The target is Cupin from Berryella wangjianweii.

Target sequence: MPFVNLPVDAPAKLATLVGHRMGQQPTRCLTRDEDVDVRLLAFSCGEGLVDTRCAADTLYLVLEGMAQVTCGNRRVALCAGEVLRVPAKVAHSVTGEGGFKMLQIALGDACEPDGVLDAHGLGVLG

Starting minibinder sequence: GRFEFQASALSPADREELARALERGSEAFFEALLRISRRGRFTADQAFEVLDEAQLVMGYSEAVRYTRRLRAYYRAQ

A model of the two together, with the target as the first chain:
Amino acid sequence: MPFVNLPVDAPAKLATLVGHRMGQQPTRCLTRDEDVDVRLLAFSCGEGLVDTRCAADTLYLVLEGMAQVTCGNRRVALCAGEVLRVPAKVAHSVTGEGGFKMLQIALGDACEPDGVLDAHGLGVLG
Amino acid sequence: GRFEFQASALSPADREELARALERGSEAFFEALLRISRRGRFTADQAFEVLDEAQLVMGYSEAVRYTRRLRAYYRAQ
């Protein structure tokens, strides 16, 4: 399936294609496919994904800022330009003290976390 | 202010209906999207273009759930 929501005539820096919006986690879908989900995500200070378990093998590439990926009792810092693979069905969280932006690639349908942290501390999916 | 939809398949009246629905909440927006898509006989691509615009002002979990629901709607058609 074709990519969507990307320029075809000029290069773009991925971080410019999604902006921070406190209390919301703006998303830009780059695919519309159940077999591969590629999206840009922006998180403001104190926001992140909690208790996430993707059905598919997943990559996180930080575009701006710094994220901490927590899997079990291990914590891994991910700086701009760095990538981390999270295998299918591995529970993890992705958070940061400051705001950050990332590219998420799942080799399957989109990940849906059990909760999302926002500036108001909400962590429960409805 | 008020969110303005740009998707080319939308009439000016549809744009206003969607913007008003979005002010009421994401579920009201999604119900309006389905009504408008049926009424206008939108392809999946046309309907997803509208949803992609709204995702800029939604939460991540809402965006994923509505994407799945819209996909299911078009599979049932």
């Amino acid at each position: 399936m074709p990519f969507v929501n990307l320029p075809v005539d000029a290069p773009a820096k991925l971080a410019t294609l999604v902006g921070h919006r406190m209390g919301q986690q703006p998303t830009r879908c780059l695919t519309r496919d159940e077999d591969v989900d590629v999206r840009l995500l922006a998180f403001s200070c104190g926001e992140g994904l909690v208790d996430t378990r993707c059905a598919a093998d997943t990559l996180y590439l930080v575009l701006e800022g710094m994220a901490q990926v927590t899997c079990g009792n291990r914590r891994v810092a991910l700086c701009a330009g760095e990538v981390l693979r999270v295998p299918a069905k591995v529970a993890h969280s992705v958070t940061g003290e400051g705001g950050f932006k990332m590219l998420q690639i799942a080799l399957g349908d989109a990940c849906e976390p059990d909760g999302v942290l926002d500036a108001h501390g909400l962590g429960v999916l409805g | 202010g008020r969110f303005e939809f740009q998707a080319s398949a939308l009439s000016p009246a549809d744009r206003e209906e969607l913007a008003r629905a979005l002010e009421r909440g994401s579920e009201a927006f999604f119900e309006a999207l389905l009504r408008i898509s049926r009424r206008g006989r939108f392809t999946a691509d046309q309907a997803f273009e509208v949803l992609d615009e709204a995702q800029l002002v939604m939460g991540y979990s809402e965006a994923v759930r509505y994407t799945r629901r819209l996909r299911a709607y078009y599979r049932a058609q």

All structures and outcomes here are computed rather than measured, with each effect inferred by comparing predicted interfaces.

## Candidate 1: Met58Lys

The starting design is the first incumbent, the best design so far. Its loop residue Met58 grazes the target's Gln24 and Gln25. Does Met58Lys impair predicted binding?

Result: Yes, predicted binding is impaired. The complex has no reliable pose, so contacts cannot explain the loss.

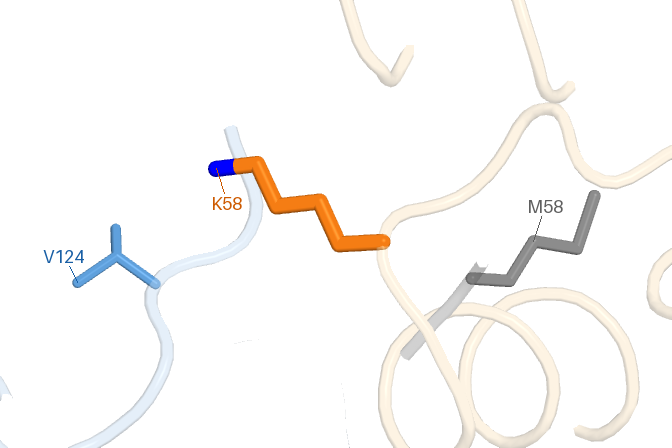
Met58Lys near the target's Val124, with the old side chain gray, the new one orange and target residues blue. Each close-up shows one of several predicted models, with close polar atoms joined by dashes; the description keeps to bonds found in a majority of the models.

## Candidate 2: Phe48Leu, Arg71Glu, Arg75Leu

The binder's Phe48, in helix 3, rests against the target's Arg32. In helix 4, Arg71 forms salt bridges with the target's Glu34 and Asp109, and Arg75 with Glu34. With all three substituted, the candidate and the incumbent are predicted to bind about equally: true or false?

Result: False; predicted binding is worse, and the pose is uncertain. Losing positive charge beside an acidic patch is a plausible cause, but no substitution can be singled out.

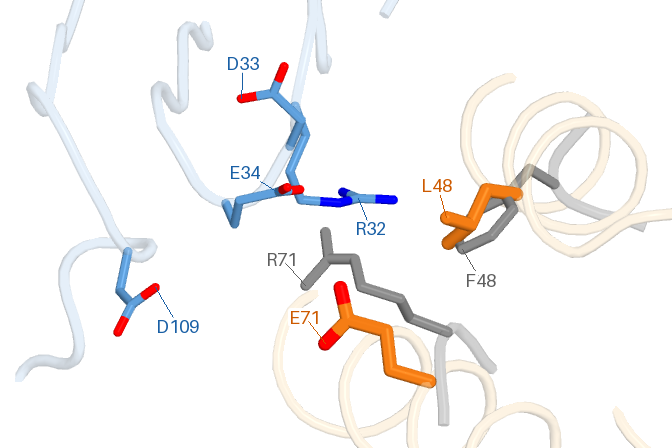
Arg71Glu and Phe48Leu with the target's Arg32, Asp33, Glu34 and Asp109.

## Candidate 3: Arg75Lys

How is predicted binding affected when Arg75Lys alone alters the binder's salt bridge to the target's Glu34?

Result: It isn't, really. Lysine keeps the bridge, suggesting that either positive side chain serves. The binder's Gln55 gains a backbone hydrogen bond with the target's Thr27, but the incumbent stays.

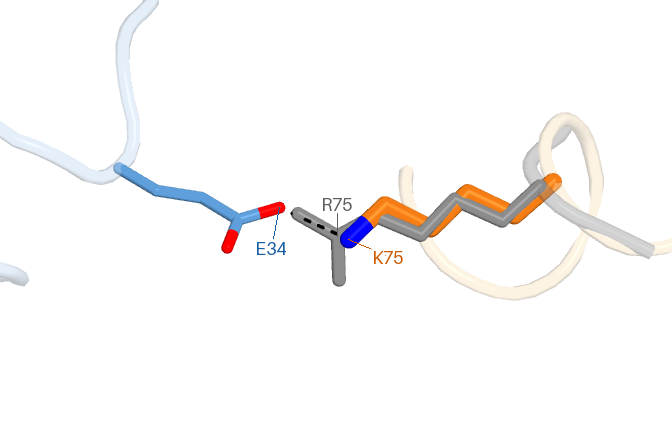
Arg75Lys with the target's Glu34.

## Candidate 4: Arg15Lys

The binder's Arg15, in helix 1, has no lasting contact with the target. Does Arg15Lys impair predicted binding?

Result: No; predicted binding is left intact. Lysine also stays clear of the target, which likely explains the tie. The incumbent remains.

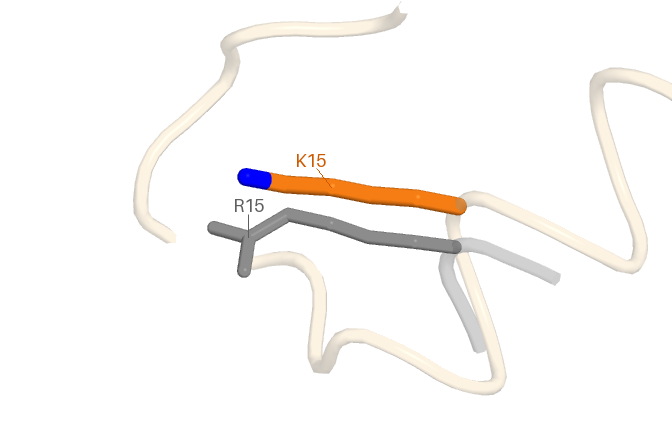
Arg15Lys, with no target residue near enough to draw.

## Candidate 5: Thr67Arg

The binder's Thr67, in helix 4, makes no consistent target contact. The Thr67Arg candidate is expected to bind about as well as the incumbent: true or false?

Result: False; it is predicted to bind better and becomes the incumbent. Arg67 lies against the target's Cys29 and hydrogen-bonds to the Thr31 backbone, while the binder's Arg71 gains a bond to the target's Arg32 backbone. The longer reach apparently outweighs repulsion from the target's nearby Arg32 and Arg39.

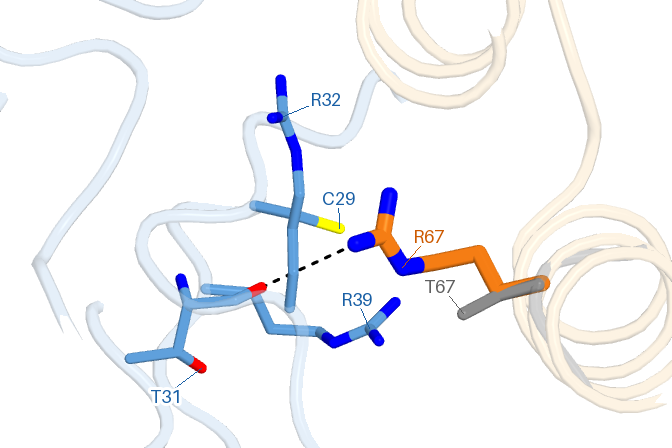
Thr67Arg with the target's Cys29, Thr31, Arg32 and Arg39.

## Candidate 6: Asp52Glu

In helix 3, the binder's Asp52 hydrogen-bonds to the target's Asn5 and forms a salt bridge with Arg32. How does Asp52Glu affect predicted binding?

Result: Positively, and it is carried forward. Glu52 keeps both interactions and also nestles against Arg32. The binder's Arg67 gains a bond to that residue's backbone and no longer sits close to its charge. The extra methylene probably lets these charged groups settle more comfortably.

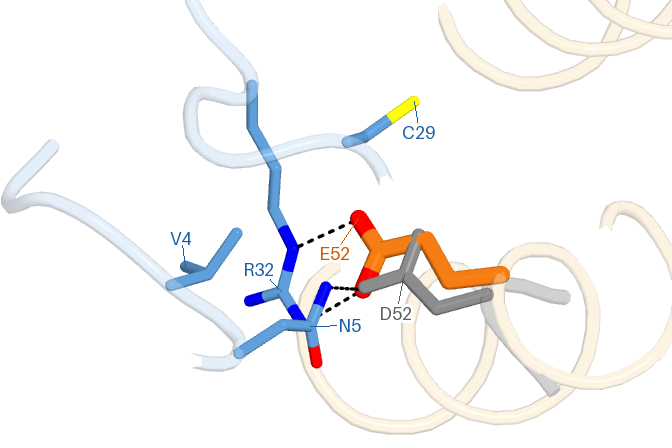
Asp52Glu with the target's Val4, Asn5, Cys29 and Arg32.

## Candidate 7: Val57Thr

The binder's Val57, in helix 3, leans on the target's Arg21 and hydrogen-bonds through its backbone to Gln24. Does Val57Thr impair predicted binding?

Result: Yes, modelled binding weakens. Thr57 only skims Gln24, and despite new contacts elsewhere, hydrogen bonds to the target's Asn5, Gln25 and Thr27 disappear. Threonine resembles valine in shape, so its polar hydroxyl may be what disturbs the fit against Arg21.

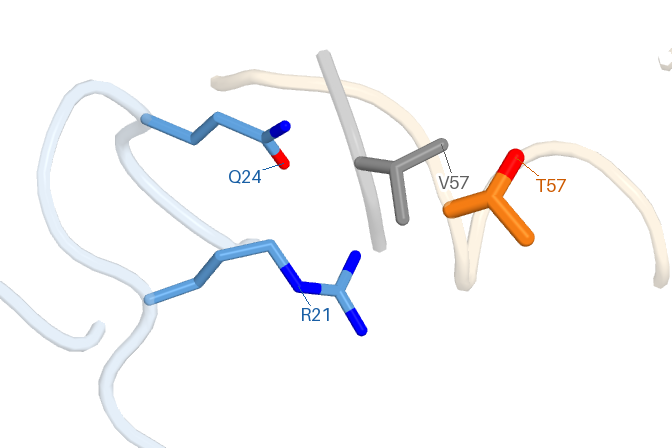
Val57Thr with the target's Arg21 and Gln24.

## Candidate 8: Ser61Leu, Val64Leu, Arg67Tyr

Along the binder's helix 4, Ser61 brushes the target's Pro113, Val64 touches Ala110, and Arg67 contacts Cys29 and bonds to the backbones of Thr31 and Arg32. Substituting all three leaves predicted binding about equal: true or false?

Result: False; predicted binding is worse. Leu61 meets the target's Pro113, Gly115, Val116 and Leu125, Leu64 shifts to Glu112, and Tyr67 retains only Cys29. The binder also loses Tyr60's hydrogen bond to Gln104 and Arg68's salt bridge to Asp109. Added packing seems not to repay the lost polar contacts, though the substitutions cannot be judged separately.

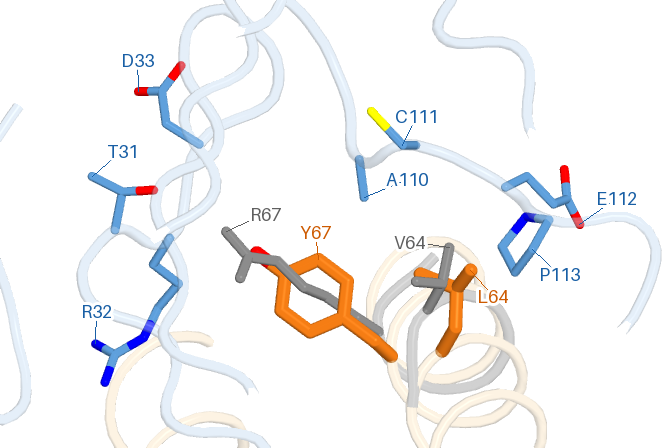
Arg67Tyr and Val64Leu with the target's Thr31 to Asp33 and Ala110 to Pro113.

## Candidate 9: Arg68Lys

The binder's Arg68, in helix 4, forms salt bridges with the target's Asp109 and Glu112 and hydrogen-bonds to the Ala110 backbone. What does Arg68Lys do to predicted binding?

Result: Very little, so the incumbent stays. Lys68 contacts only Glu112, keeping that salt bridge, while the binder's Arg65 loses its own bridge to Glu112. A positive charge here may be enough, even without arginine's wider network.

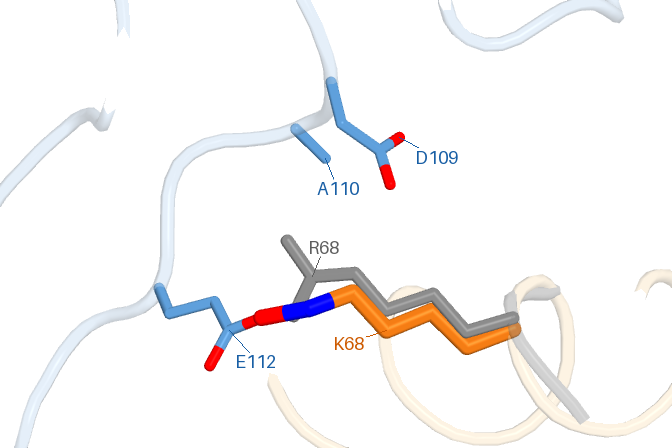
Arg68Lys with the target's Asp109, Ala110 and Glu112.

## Candidate 10: Tyr60Phe

The binder's Tyr60, in helix 4, sits among the target's Leu41, Leu49, Cys111 and Pro113. It hydrogen-bonds to Gln104 and the Cys111 backbone, and through its own backbone to Gln25. Does Tyr60Phe impair predicted binding?

Result: Yes, binding is predicted to suffer. Phe60 keeps only the contacts with the leucines. The missing hydroxyl probably anchors the ring to the polar groups in this pocket.

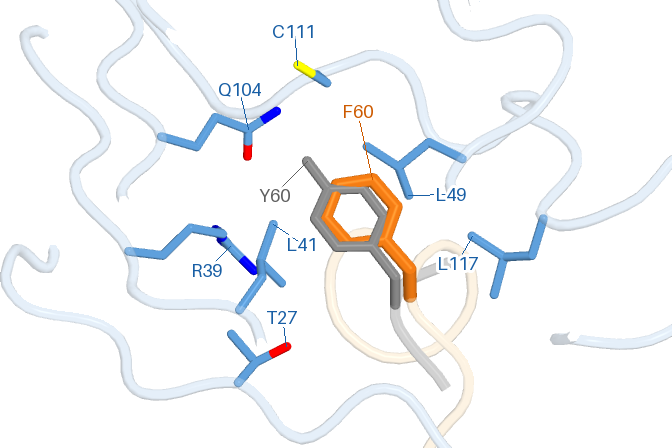
Tyr60Phe with target residues including Leu41, Leu49, Gln104 and Cys111.

## Candidate 11: Tyr60Gln

Tyr60Gln puts a flexible, polar side chain where the binder's ring meets the target's leucines and Gln104. Predicted binding about matches the incumbent's: true or false?

Result: False; predicted binding is far worse. Gln60 makes only glancing contact with the pocket, and the binder's hydrogen bonds to the target's Gln24, Thr27 and Arg32 vanish. Hydrogen-bonding ability seems insufficient without a ring to fill the space.

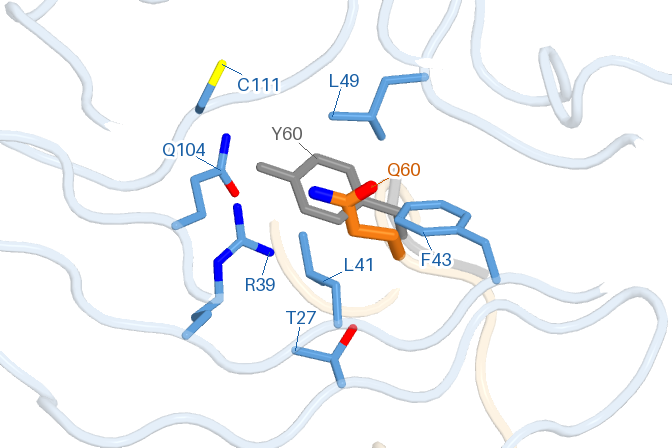
Tyr60Gln with target residues including Thr27, Arg39, Leu41, Leu49 and Gln104.

## Candidate 12: Gln55Met

The binder's Gln55, in helix 3, shares a backbone-to-backbone hydrogen bond with the target's Thr27. How is predicted binding affected by Gln55Met?

Result: Positively, making this the incumbent. Met55 keeps the bond and adds contact with the target's Cys29. The binder's Glu52 shifts its packing from Arg32 to Cys29, and Arg71 gains a bond to the target's Asp33 backbone. Nonpolar methionine likely suits the cysteine better than an amide does.

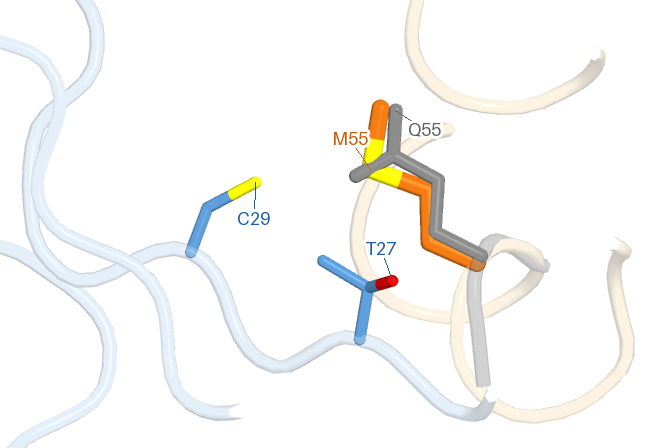
Gln55Met with the target's Thr27 and Cys29.

## Candidate 13: Val57Met, Gly59Ser, Arg75Lys

The binder's Val57 contacts the target's Arg21 and Gln24, its loop residue Gly59 grazes Gln24 and Gln25, and its Arg75 pairs with Glu34. Do these substitutions together impair predicted binding?

Result: No, they improve predicted binding, and all three are carried forward. Met57 and Lys75 preserve the old contacts, Ser59 skims Gln25, and the binder's Met55 now also rests on the target's Thr27. Arg75Lys was neutral earlier, hinting at the other two substitutions, but neither is isolated and the contacts explain little.

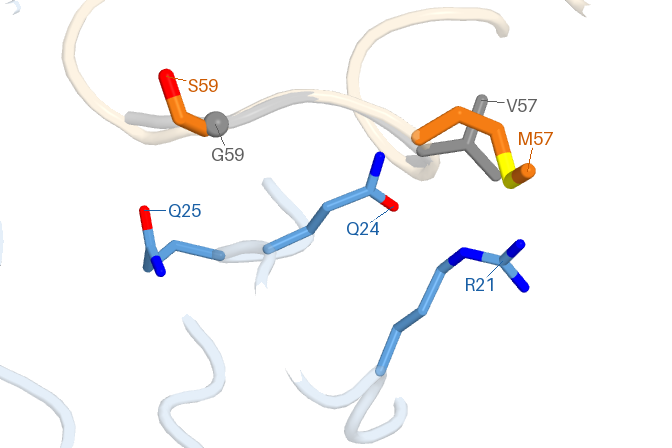
Val57Met and Gly59Ser with the target's Arg21, Gln24 and Gln25.

## Candidate 14: Tyr60Ser, Arg65Glu, Arg68Leu

In the binder's helix 4, Tyr60 fills its pocket, Arg65 engages the target's Glu112 and Gly126, and Arg68 binds Asp109, Ala110 and Glu112. With all three substituted, predicted binding stays about equal: true or false?

Result: False; predicted binding is far worse, with no dependable pose. Emptying the pocket and removing positive charge beside acidic residues could both contribute, in unknown shares.

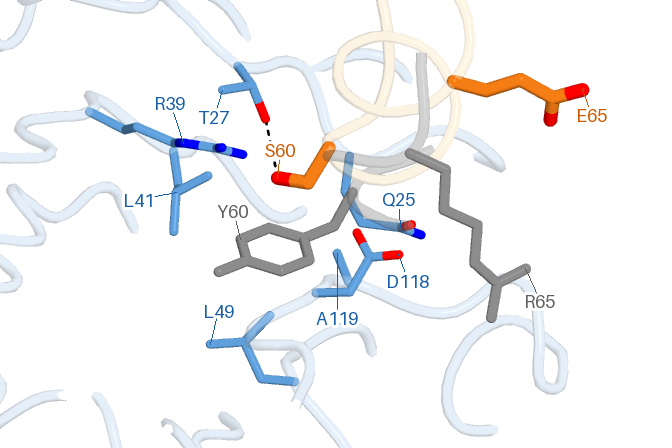
Tyr60Ser and Arg65Glu with target residues including Gln25, Leu41, Leu49, Asp118 and Ala119.

## Candidate 15: Arg71Tyr

The binder's Arg71 bonds to the backbones of the target's Arg32 and Asp33, lies against Glu34 and forms a salt bridge with Asp109. How does Arg71Tyr affect predicted binding?

Result: Negatively. Tyr71 keeps the Asp33 and Glu34 contacts but loses those with Arg32 and Asp109. A neutral ring probably cannot replace a positive charge in this acidic patch.

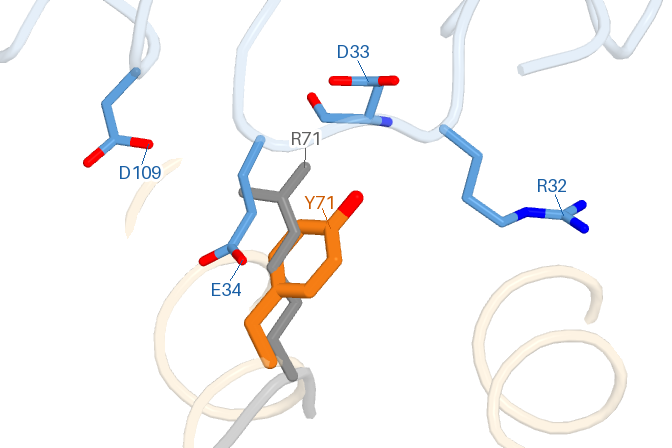
Arg71Tyr with the target's Arg32, Asp33, Glu34 and Asp109.

## Candidate 16: Tyr60Thr

Tyr60Thr puts a short, hydroxyl-bearing side chain where the binder's ring spans the target's Leu41, Leu49, Gln104 and Cys111. Does it impair predicted binding?

Result: Yes, predicted binding is far worse. Thr60 touches Leu49 and Pro113 and bonds to the Gln25 backbone, but loses Leu41, Gln104 and Cys111. It is probably too short to fill the pocket.

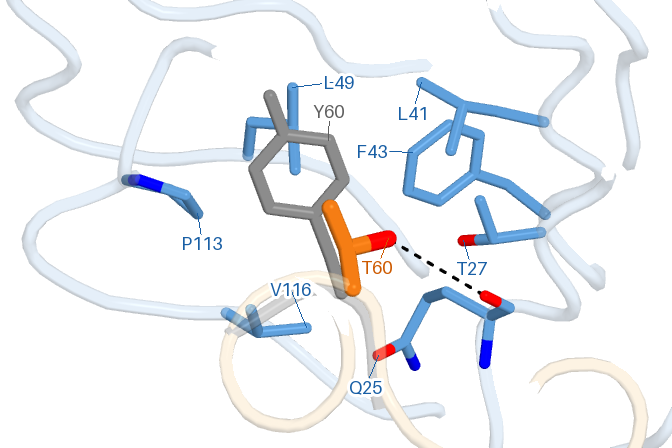
Tyr60Thr with target residues including Gln25, Leu41, Leu49 and Pro113.

## What the predictions favor

The best design is candidate 13, carrying Asp52Glu, Gln55Met, Val57Met, Gly59Ser, Thr67Arg and Arg75Lys. It has a confidently modelled interface and is predicted to bind far better than the starting design.

Final sequence: GRFEFQASALSPADREELARALERGSEAFFEALLRISRRGRFTADQAFEVLEEAMLMMSYSEAVRYRRRLRAYYKAQ

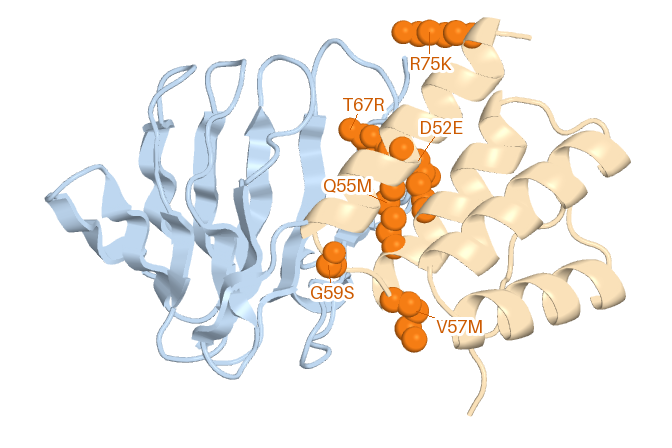
The final complex, with the target pale blue, the binder pale orange and side chains that differ from the start as orange spheres.

The predictions favor tyrosine at binder position 60, with its ring against the target's Leu41 and Leu49 and its hydroxyl available to Gln104 and Cys111. Phenylalanine costs predicted binding, and glutamine or threonine costs far more.

They also favor positive charge along helix 4, facing the target's Glu34, Asp109 and Glu112. Arginine suits binder positions 65, 67 and 71, with Arg67 reaching the target's Thr31 backbone and, in the final design, Asp37. Lysine is tolerated at 68 and 75.

On helix 3, the favored arrangement has Asp45, Phe48 and Glu52 around the target's Arg32, methionine at 55 against Thr27 and Cys29, and a nonpolar side chain at 57 against Arg21. The predictions argue against threonine at 57, lysine at 58, and trading helix 4's interface arginines for neutral or acidic residues.